Designing a nanobody against a periplasmic heavy metal sensor

The target is the periplasmic heavy metal sensor of Campylobacter iguaniorum, possibly a single domain of it: MRIFIIFFMLFAFAFGDGHKYKHKYIYNNDLSFLDLSQNQQEEIKNILKNYSKKLKHLRELKDDIEDEKEDLFEESEFDKDKFIELQTDYEMTLLSLQAELLAQIHAVLDKKQRKQLSKNLEHWNIR

The starting nanobody, numbered sequentially along its chain, is: QVQLQESGGGLVQPGGSLRLSCAASGSVSNIDTMGWYRQAPGKQRELVAAITRRGDTNYADSVKGRFTISRDNAKNTVYLQMNSLKPEDTAVYYCTAKDFVTDRQYWGQGTQVTVSS

This is the structural model for those sequences.
Amino acid sequence: MRIFIIFFMLFAFAFGDGHKYKHKYIYNNDLSFLDLSQNQQEEIKNILKNYSKKLKHLRELKDDIEDEKEDLFEESEFDKDKFIELQTDYEMTLLSLQAELLAQIHAVLDKKQRKQLSKNLEHWNIR
Amino acid sequence: QVQLQESGGGLVQPGGSLRLSCAASGSVSNIDTMGWYRQAPGKQRELVAAITRRGDTNYADSVKGRFTISRDNAKNTVYLQMNSLKPEDTAVYYCTAKDFVTDRQYWGQGTQVTVSS
């Protein structure tokens, strides 16, 4: 399951940093339905801000990985295991960031809010 | 869990050099920043140098130009080359590593560096 989390949305901001403007809209309603307290809203805002910074830094790693892939292709023999390793490291880090984000949001929410959010997770774009 | 193993400390005369090493093992795939802190008796632990996986470095002002941090990403090992050592560099030096995903910080057990005639 791949979740490209559209945050916002407390910040009125675009999503999708790989093609950064592809899903450019505000999506307040997904979290506003949770009846978040003022403290929960502030905590989630900070969680989302930190996640956005880490995602930006991960994009910089992707650039380095693409350079390494170019170097591999220029060698007299192509090391396919190394090529796969480089791509896998990037993808696993991205999944780990997404899982950490969900864990931090989960810790902020109460049991009722978690149940409500879980029913809406399947509506997120996972393609 | 991440384990950090330091080596290379010791006794050296003023003006001398030492090279510290620190190898990280365990769940190291998300470790981005590694570095060194030091603590002299009766003082707070302070940053000495840090380096990211991409090679971006940060140094305390007191060591700039004398200390060089480097790393070998394939070995998950960070190095601190300490030149022109002064008595005020005497401290326990701690290796540290930070998990980029969780922000959890890990620490080594420390290695003593003593600069004395």

All structures and binding effects described here are computed predictions, not measurements.

Trial 1. R54D/F100E puts acidic side chains into the binder's CDR2 and CDR3. The template, meaning the best design so far, is the starting nanobody, which has no reliable pose from which to read contacts. The variant is a poorer predicted binder. Its placement is also uncertain, leaving no structural explanation.

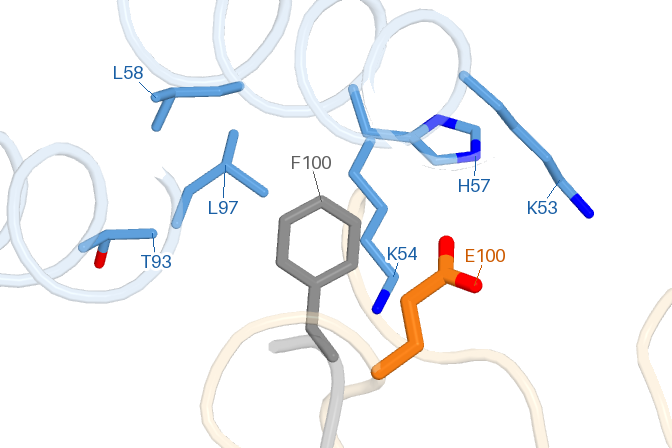
F100E is shown near target K54, H57 and L58, with the old side chain gray, the new one orange and target residues blue. Here and below, any dashes link polar atoms that lie close in one sampled model; the description keeps to bonds found in a majority of the models.

Trial 2. F100L/T102N/D103Y changes three CDR3 residues, none with established contacts. The calculation disfavors the combination. Again no dependable pose emerges, so the substitutions cannot be judged individually.

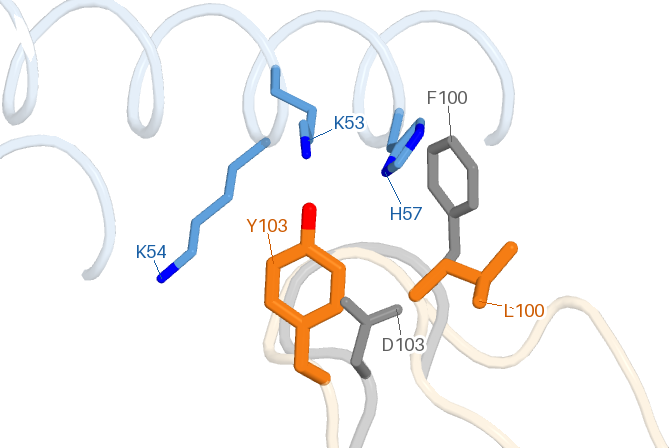
F100L and D103Y are shown with target K53, K54 and H57, the old binder laid onto the new pose.

Trial 3. F100V/T102N trades a CDR3 ring for a small branched side chain, and a hydroxyl for an amide, at positions with no known partners. The modelled interaction gets weaker. With the binding mode unresolved, the cause is unclear.

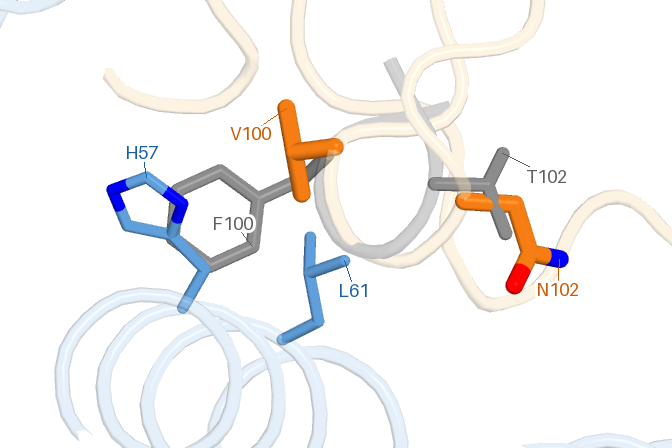
F100V and T102N are shown with target H57 and L61, the old binder laid onto the new pose.

Trial 4. N30T/K98E alters a polar residue in CDR1 and reverses a charge in CDR3, neither with defined contacts. Predicted binding is essentially unchanged. The pose remains uncertain, and the template stays.

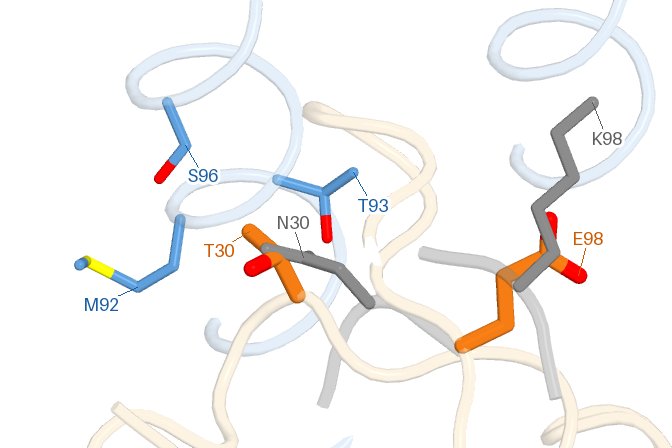
N30T and K98E are shown with target M92, T93 and S96.

Trial 5. N30R replaces that same unplaced CDR1 asparagine with a long, positively charged side chain. The modelled interface improves, and this becomes the template. The nanobody now has a defined position, with R30 grazing target T93 and S96. Arginine's reach may help, although such light contact hardly explains the gain.

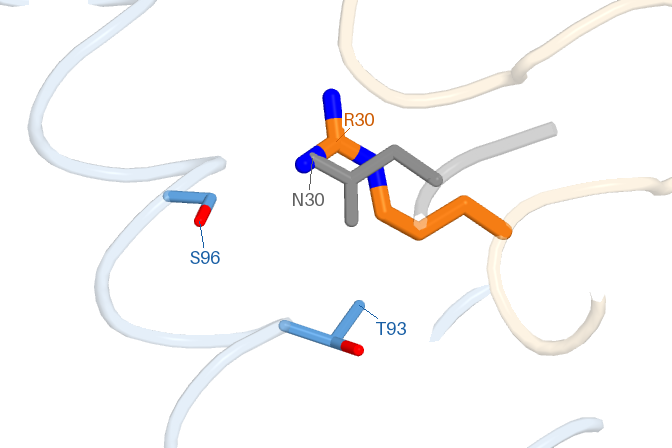
N30R is shown with target T93 and S96.

Trial 6. R53Y/F100L changes a CDR2 arginine that forms a salt bridge with target D64 and a CDR3 phenylalanine that rests against target H57, L58 and T93. The pair is predicted to stabilize the complex and is carried forward. Y53 hydrogen bonds to target D64 and packs against H57 and L61. L100 lies against target K54 and H57, with a backbone hydrogen bond to K54. In CDR1, V28 and S29 gain backbone hydrogen bonds to target D89, while S29 leaves target L61 and D32 leaves target H57. Tyrosine may suit this mixed surface by offering both a ring and a hydroxyl, but neither substitution is isolated.

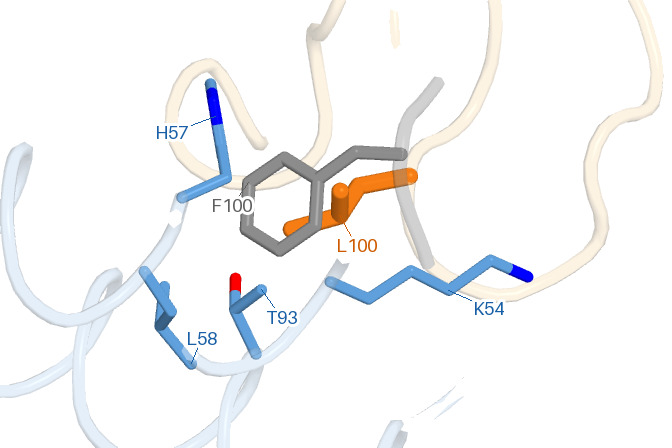
F100L is shown with target K54, H57, L58 and T93.

Trial 7. In S27Y/Y53N/L100I, a CDR1 serine that brushes target D89 is replaced along with the two residues just installed, Y53 against target H57, L61 and D64, and L100 against target K54 and H57. The modelled interface deteriorates sharply. Y27 packs against target D89 and binder D32 regains target H57, but N53 only skims that histidine. I100 keeps just its backbone hydrogen bond, and binder V101 loses its own to target K54. Lost packing in CDR2 and CDR3 probably outweighs the gains.

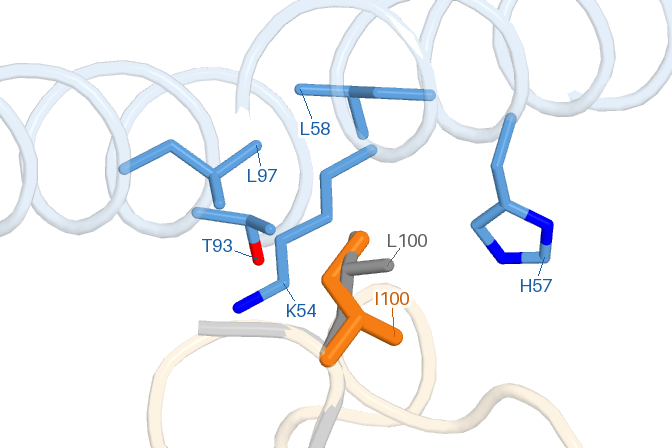
L100I is shown with target K54, H57, L58, T93 and L97.

Trial 8. S29Y/R30T/V101H spans CDR1 and CDR3. S29 hydrogen bonds to target D89, both S29 and R30 touch target T93, and V101 sits against target S96, L97 and E100 while its backbone bonds to K54. The result is a far poorer predicted binder. No reliable pose survives. The new rings may crowd the interface, and removing the helpful arginine may add to the cost.

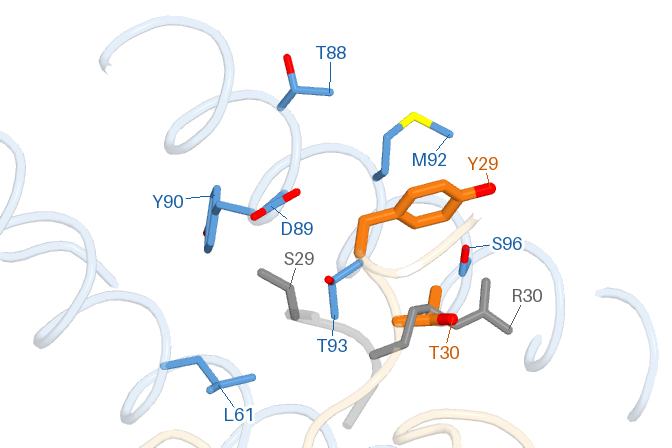
S29Y and R30T are shown with target L61, D89, Y90, T93 and S96.

Trial 9. S29L/T33K replaces the serine that meets target D89 and T93, plus a CDR1 threonine with no persistent contact. The calculation has no clear preference, so the template stays. L29 keeps the backbone bond to target D89 and packs against L58, L61, D89 and Y90, while K33 finds no steady partner. Binder S27, R30 and D32 gain hydrogen bonds to target D89, S96 and H57, respectively. However, Y53 loses its packing on target H57 and its bond to D64, and L100 loses its backbone bond to target K54. Gains and losses seem to cancel.

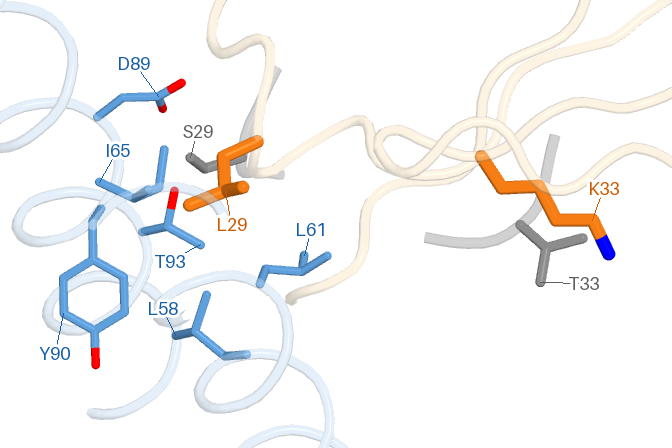
S29L and T33K are shown with target L58, L61, I65, D89, Y90 and T93.

Trial 10. S29L/I31F/T33K repeats those substitutions and also changes I31, a CDR1 residue that lightly touches target H57. The modelled interaction gets stronger, making this the template. L29 now nestles against target L61, I65, D89 and Y90, a largely hydrophobic patch suited to leucine. The CDR1 hydrogen bonds of trial 9 reappear, and Y53 gives up its bond to target D64 for one to E68. Only I31F separates the two variants, yet F31 has no steady target contact, so it may act indirectly by shaping the loop.

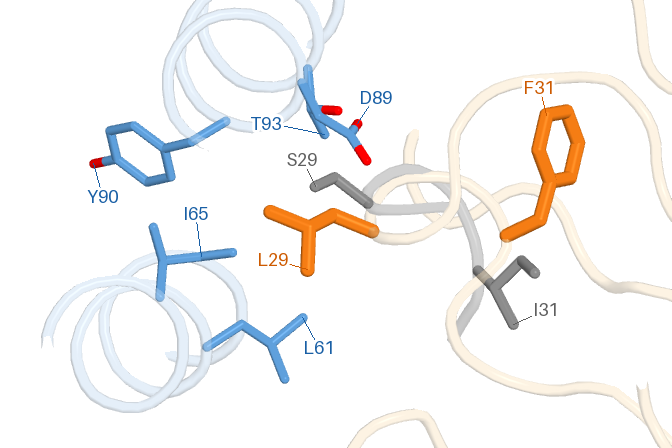
S29L and I31F are shown with target L61, I65, D89, Y90 and T93.

Trial 11. L29F/L100I/V101K alters three aliphatic residues: L29 by target L61, I65 and Y90, L100 by target K54, H57 and L58, and V101 by target S96, L97 and E100. The set is predicted to destabilize the complex severely. The pose becomes uncertain. Lysine could in principle pair with target E100, but these sites may depend more on side-chain shape.

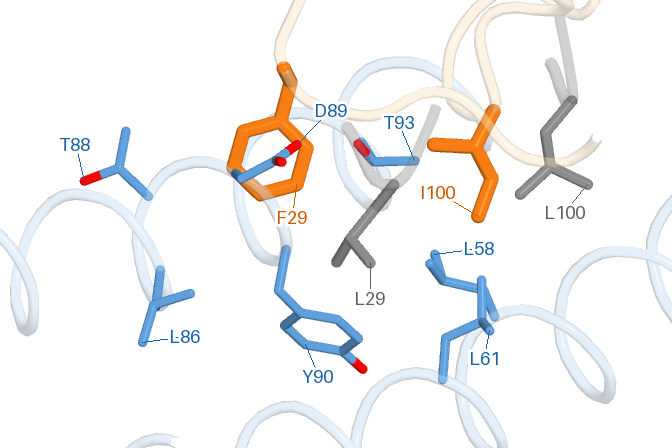
L29F and L100I are shown with target L58, L61, D89, Y90 and T93, the variant laid onto the template's pose.

Trial 12. S27A/Y53S/V101K removes the hydroxyl that bonds to target D89 and T93, the tyrosine that contacts target L61, D64 and E68, and the valine beside target L97. The calculation strongly disfavors it. No trustworthy placement remains, plausibly because all three loops are disturbed at once.

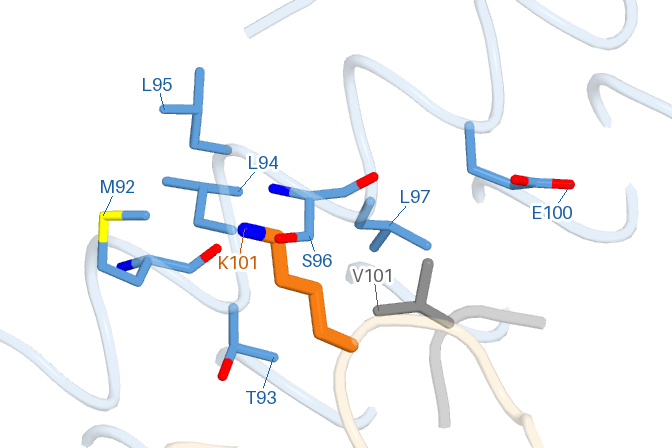
V101K is shown with target T93, S96, L97 and E100, the variant laid onto the template's pose.

Trial 13. L29M/V101F puts different hydrophobic residues in place of the leucine against target L61, I65 and Y90 and the valine against target S96, L97 and E100. The modelled interaction gets much weaker. The defined pose is lost, suggesting that hydrophobicity alone is insufficient at one or both sites.

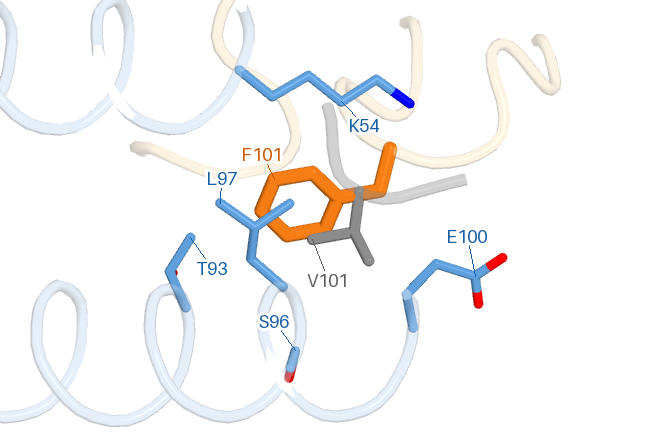
V101F is shown with target K54, S96, L97 and E100.

Trial 14. D32E/D103W lengthens a CDR1 acid that hydrogen bonds to target H57 and touches L61, and replaces a CDR3 acid that forms a salt bridge with target K54. This is a better predicted binder and becomes the template. E32 retains the aspartate's contacts, while W103 lies against target N50, K53 and K54. Binder K33 now reaches target H57, and Y53 reaches target I65. A broad ring against the lysines' hydrocarbon stems may be worth more than an exposed salt bridge, though D32E could share the credit.

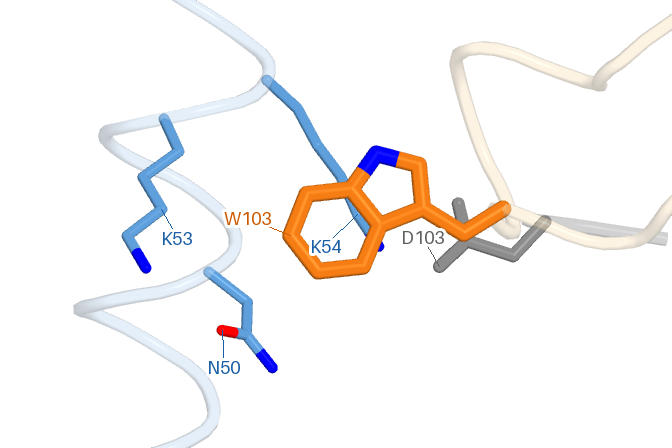
D103W is shown with target N50, K53 and K54.

Trial 15. V28R/L29Y enlarges neighboring CDR1 residues whose backbones both bond to target D89, with L29 also packed against target L61, I65 and Y90. The modelled interface deteriorates greatly. The nanobody cannot be placed reliably, perhaps because the added bulk displaces this stretch of backbone.

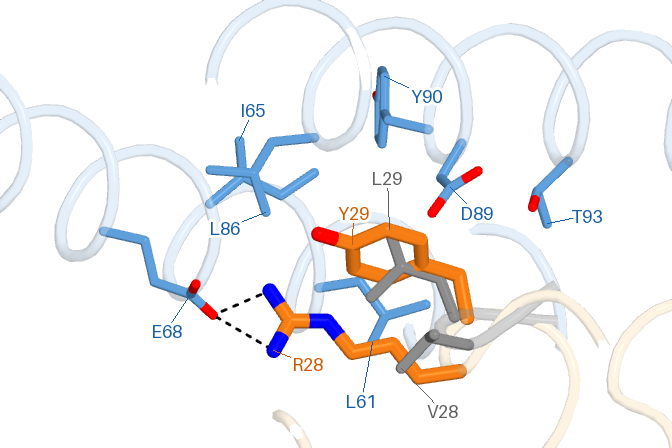
V28R and L29Y are shown with target L61, I65, D89 and Y90.

Trial 16. V28H changes only the valine whose backbone hydrogen bonds to target D89. It is predicted to destabilize the complex greatly. The pose is no longer dependable. Histidine could form the same backbone bond, so the contacts do not explain the loss; valine may help hold the loop's shape.

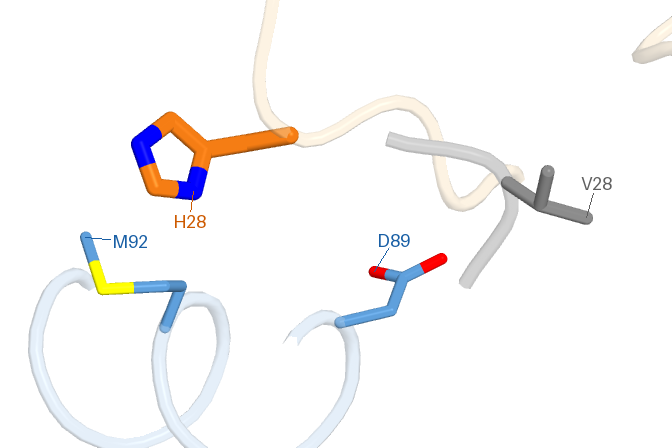
V28H is shown with target D89 and M92, the variant laid onto the template's pose.

Trial 17. S27Y/Y53V/V101G replaces the serine bonded to target D89 and T93, the tyrosine spanning target L61, D64, I65 and E68, and the valine beside target S96, L97 and E100. The variant is a much poorer predicted binder. Its position is unresolved. Smaller residues at 53 and 101 probably sacrifice packing, while tyrosine at 27 may not reproduce serine's hydrogen bonds.

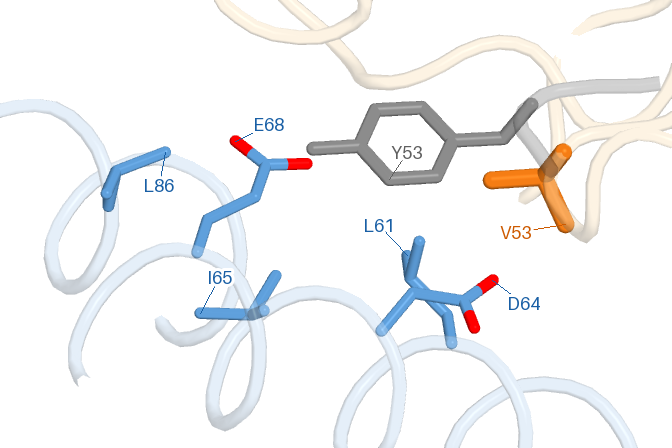
Y53V is shown with target L61, D64, I65 and E68.

Trial 18. L29N/W103Q puts polar amides in place of the leucine against target L61, I65 and Y90 and the tryptophan against target N50, K53 and K54. The pair is heavily disfavored by the calculation. No convincing pose remains, consistent with losing nonpolar surface at both ends of the interface.

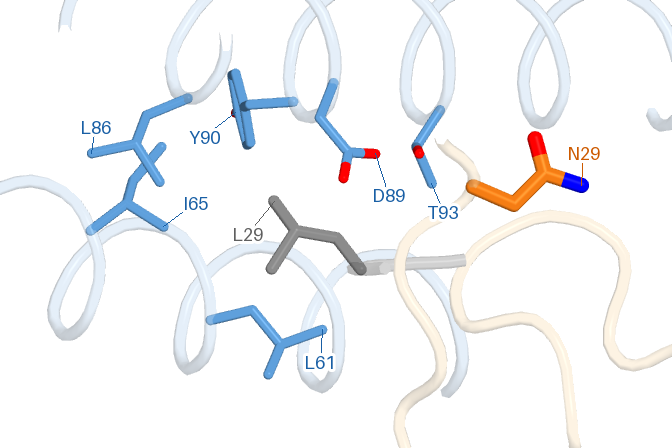
L29N is shown with target L61, I65, D89 and Y90, the variant laid onto the template's pose.

The best design overall comes from trial 14 and carries S29L/N30R/I31F/D32E/T33K/R53Y/F100L/D103W. It is a far better predicted binder than the start, with a confidently modelled interface: QVQLQESGGGLVQPGGSLRLSCAASGSVLRFEKMGWYRQAPGKQRELVAAITYRGDTNYADSVKGRFTISRDNAKNTVYLQMNSLKPEDTAVYYCTAKDLVTWRQYWGQGTQVTVSS

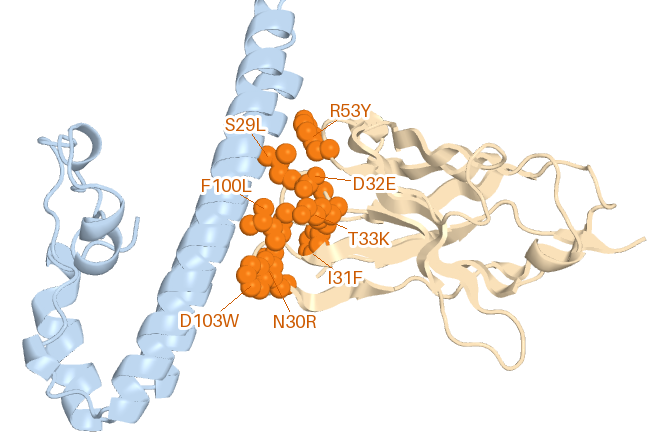
The final complex is shown with the target pale blue, the binder pale orange and side chains that differ from the start as orange spheres.

Against this helical surface, the predictions favor well-fitted packing supported by hydrogen bonds. In CDR1, they favor serine at 27 and the backbone of V28 and L29 bonding to target D89, with the leucine against target L61, I65 and Y90. Arginine at 30 reaches target T93 and S96, an acid at 32 bonds to target H57, and K33 rests against that histidine. Phenylalanine at 31 appears to help indirectly.

In CDR2, the favored tyrosine at 53 covers target L61 and I65 and bonds to E68, while binder R54 forms a salt bridge with target D64. In CDR3, the predictions favor leucine at 100 against target K54, H57 and L58, compact valine at 101 against target S96, L97 and E100, and tryptophan at 103 against target N50, K53 and K54.

They argue most directly against histidine at binder position 28. They also discourage exchanging L29 for an aromatic residue, methionine or asparagine, shrinking Y53, placing isoleucine at 100, or replacing V101 or S27, although these changes were tested only in combinations and their individual costs remain uncertain.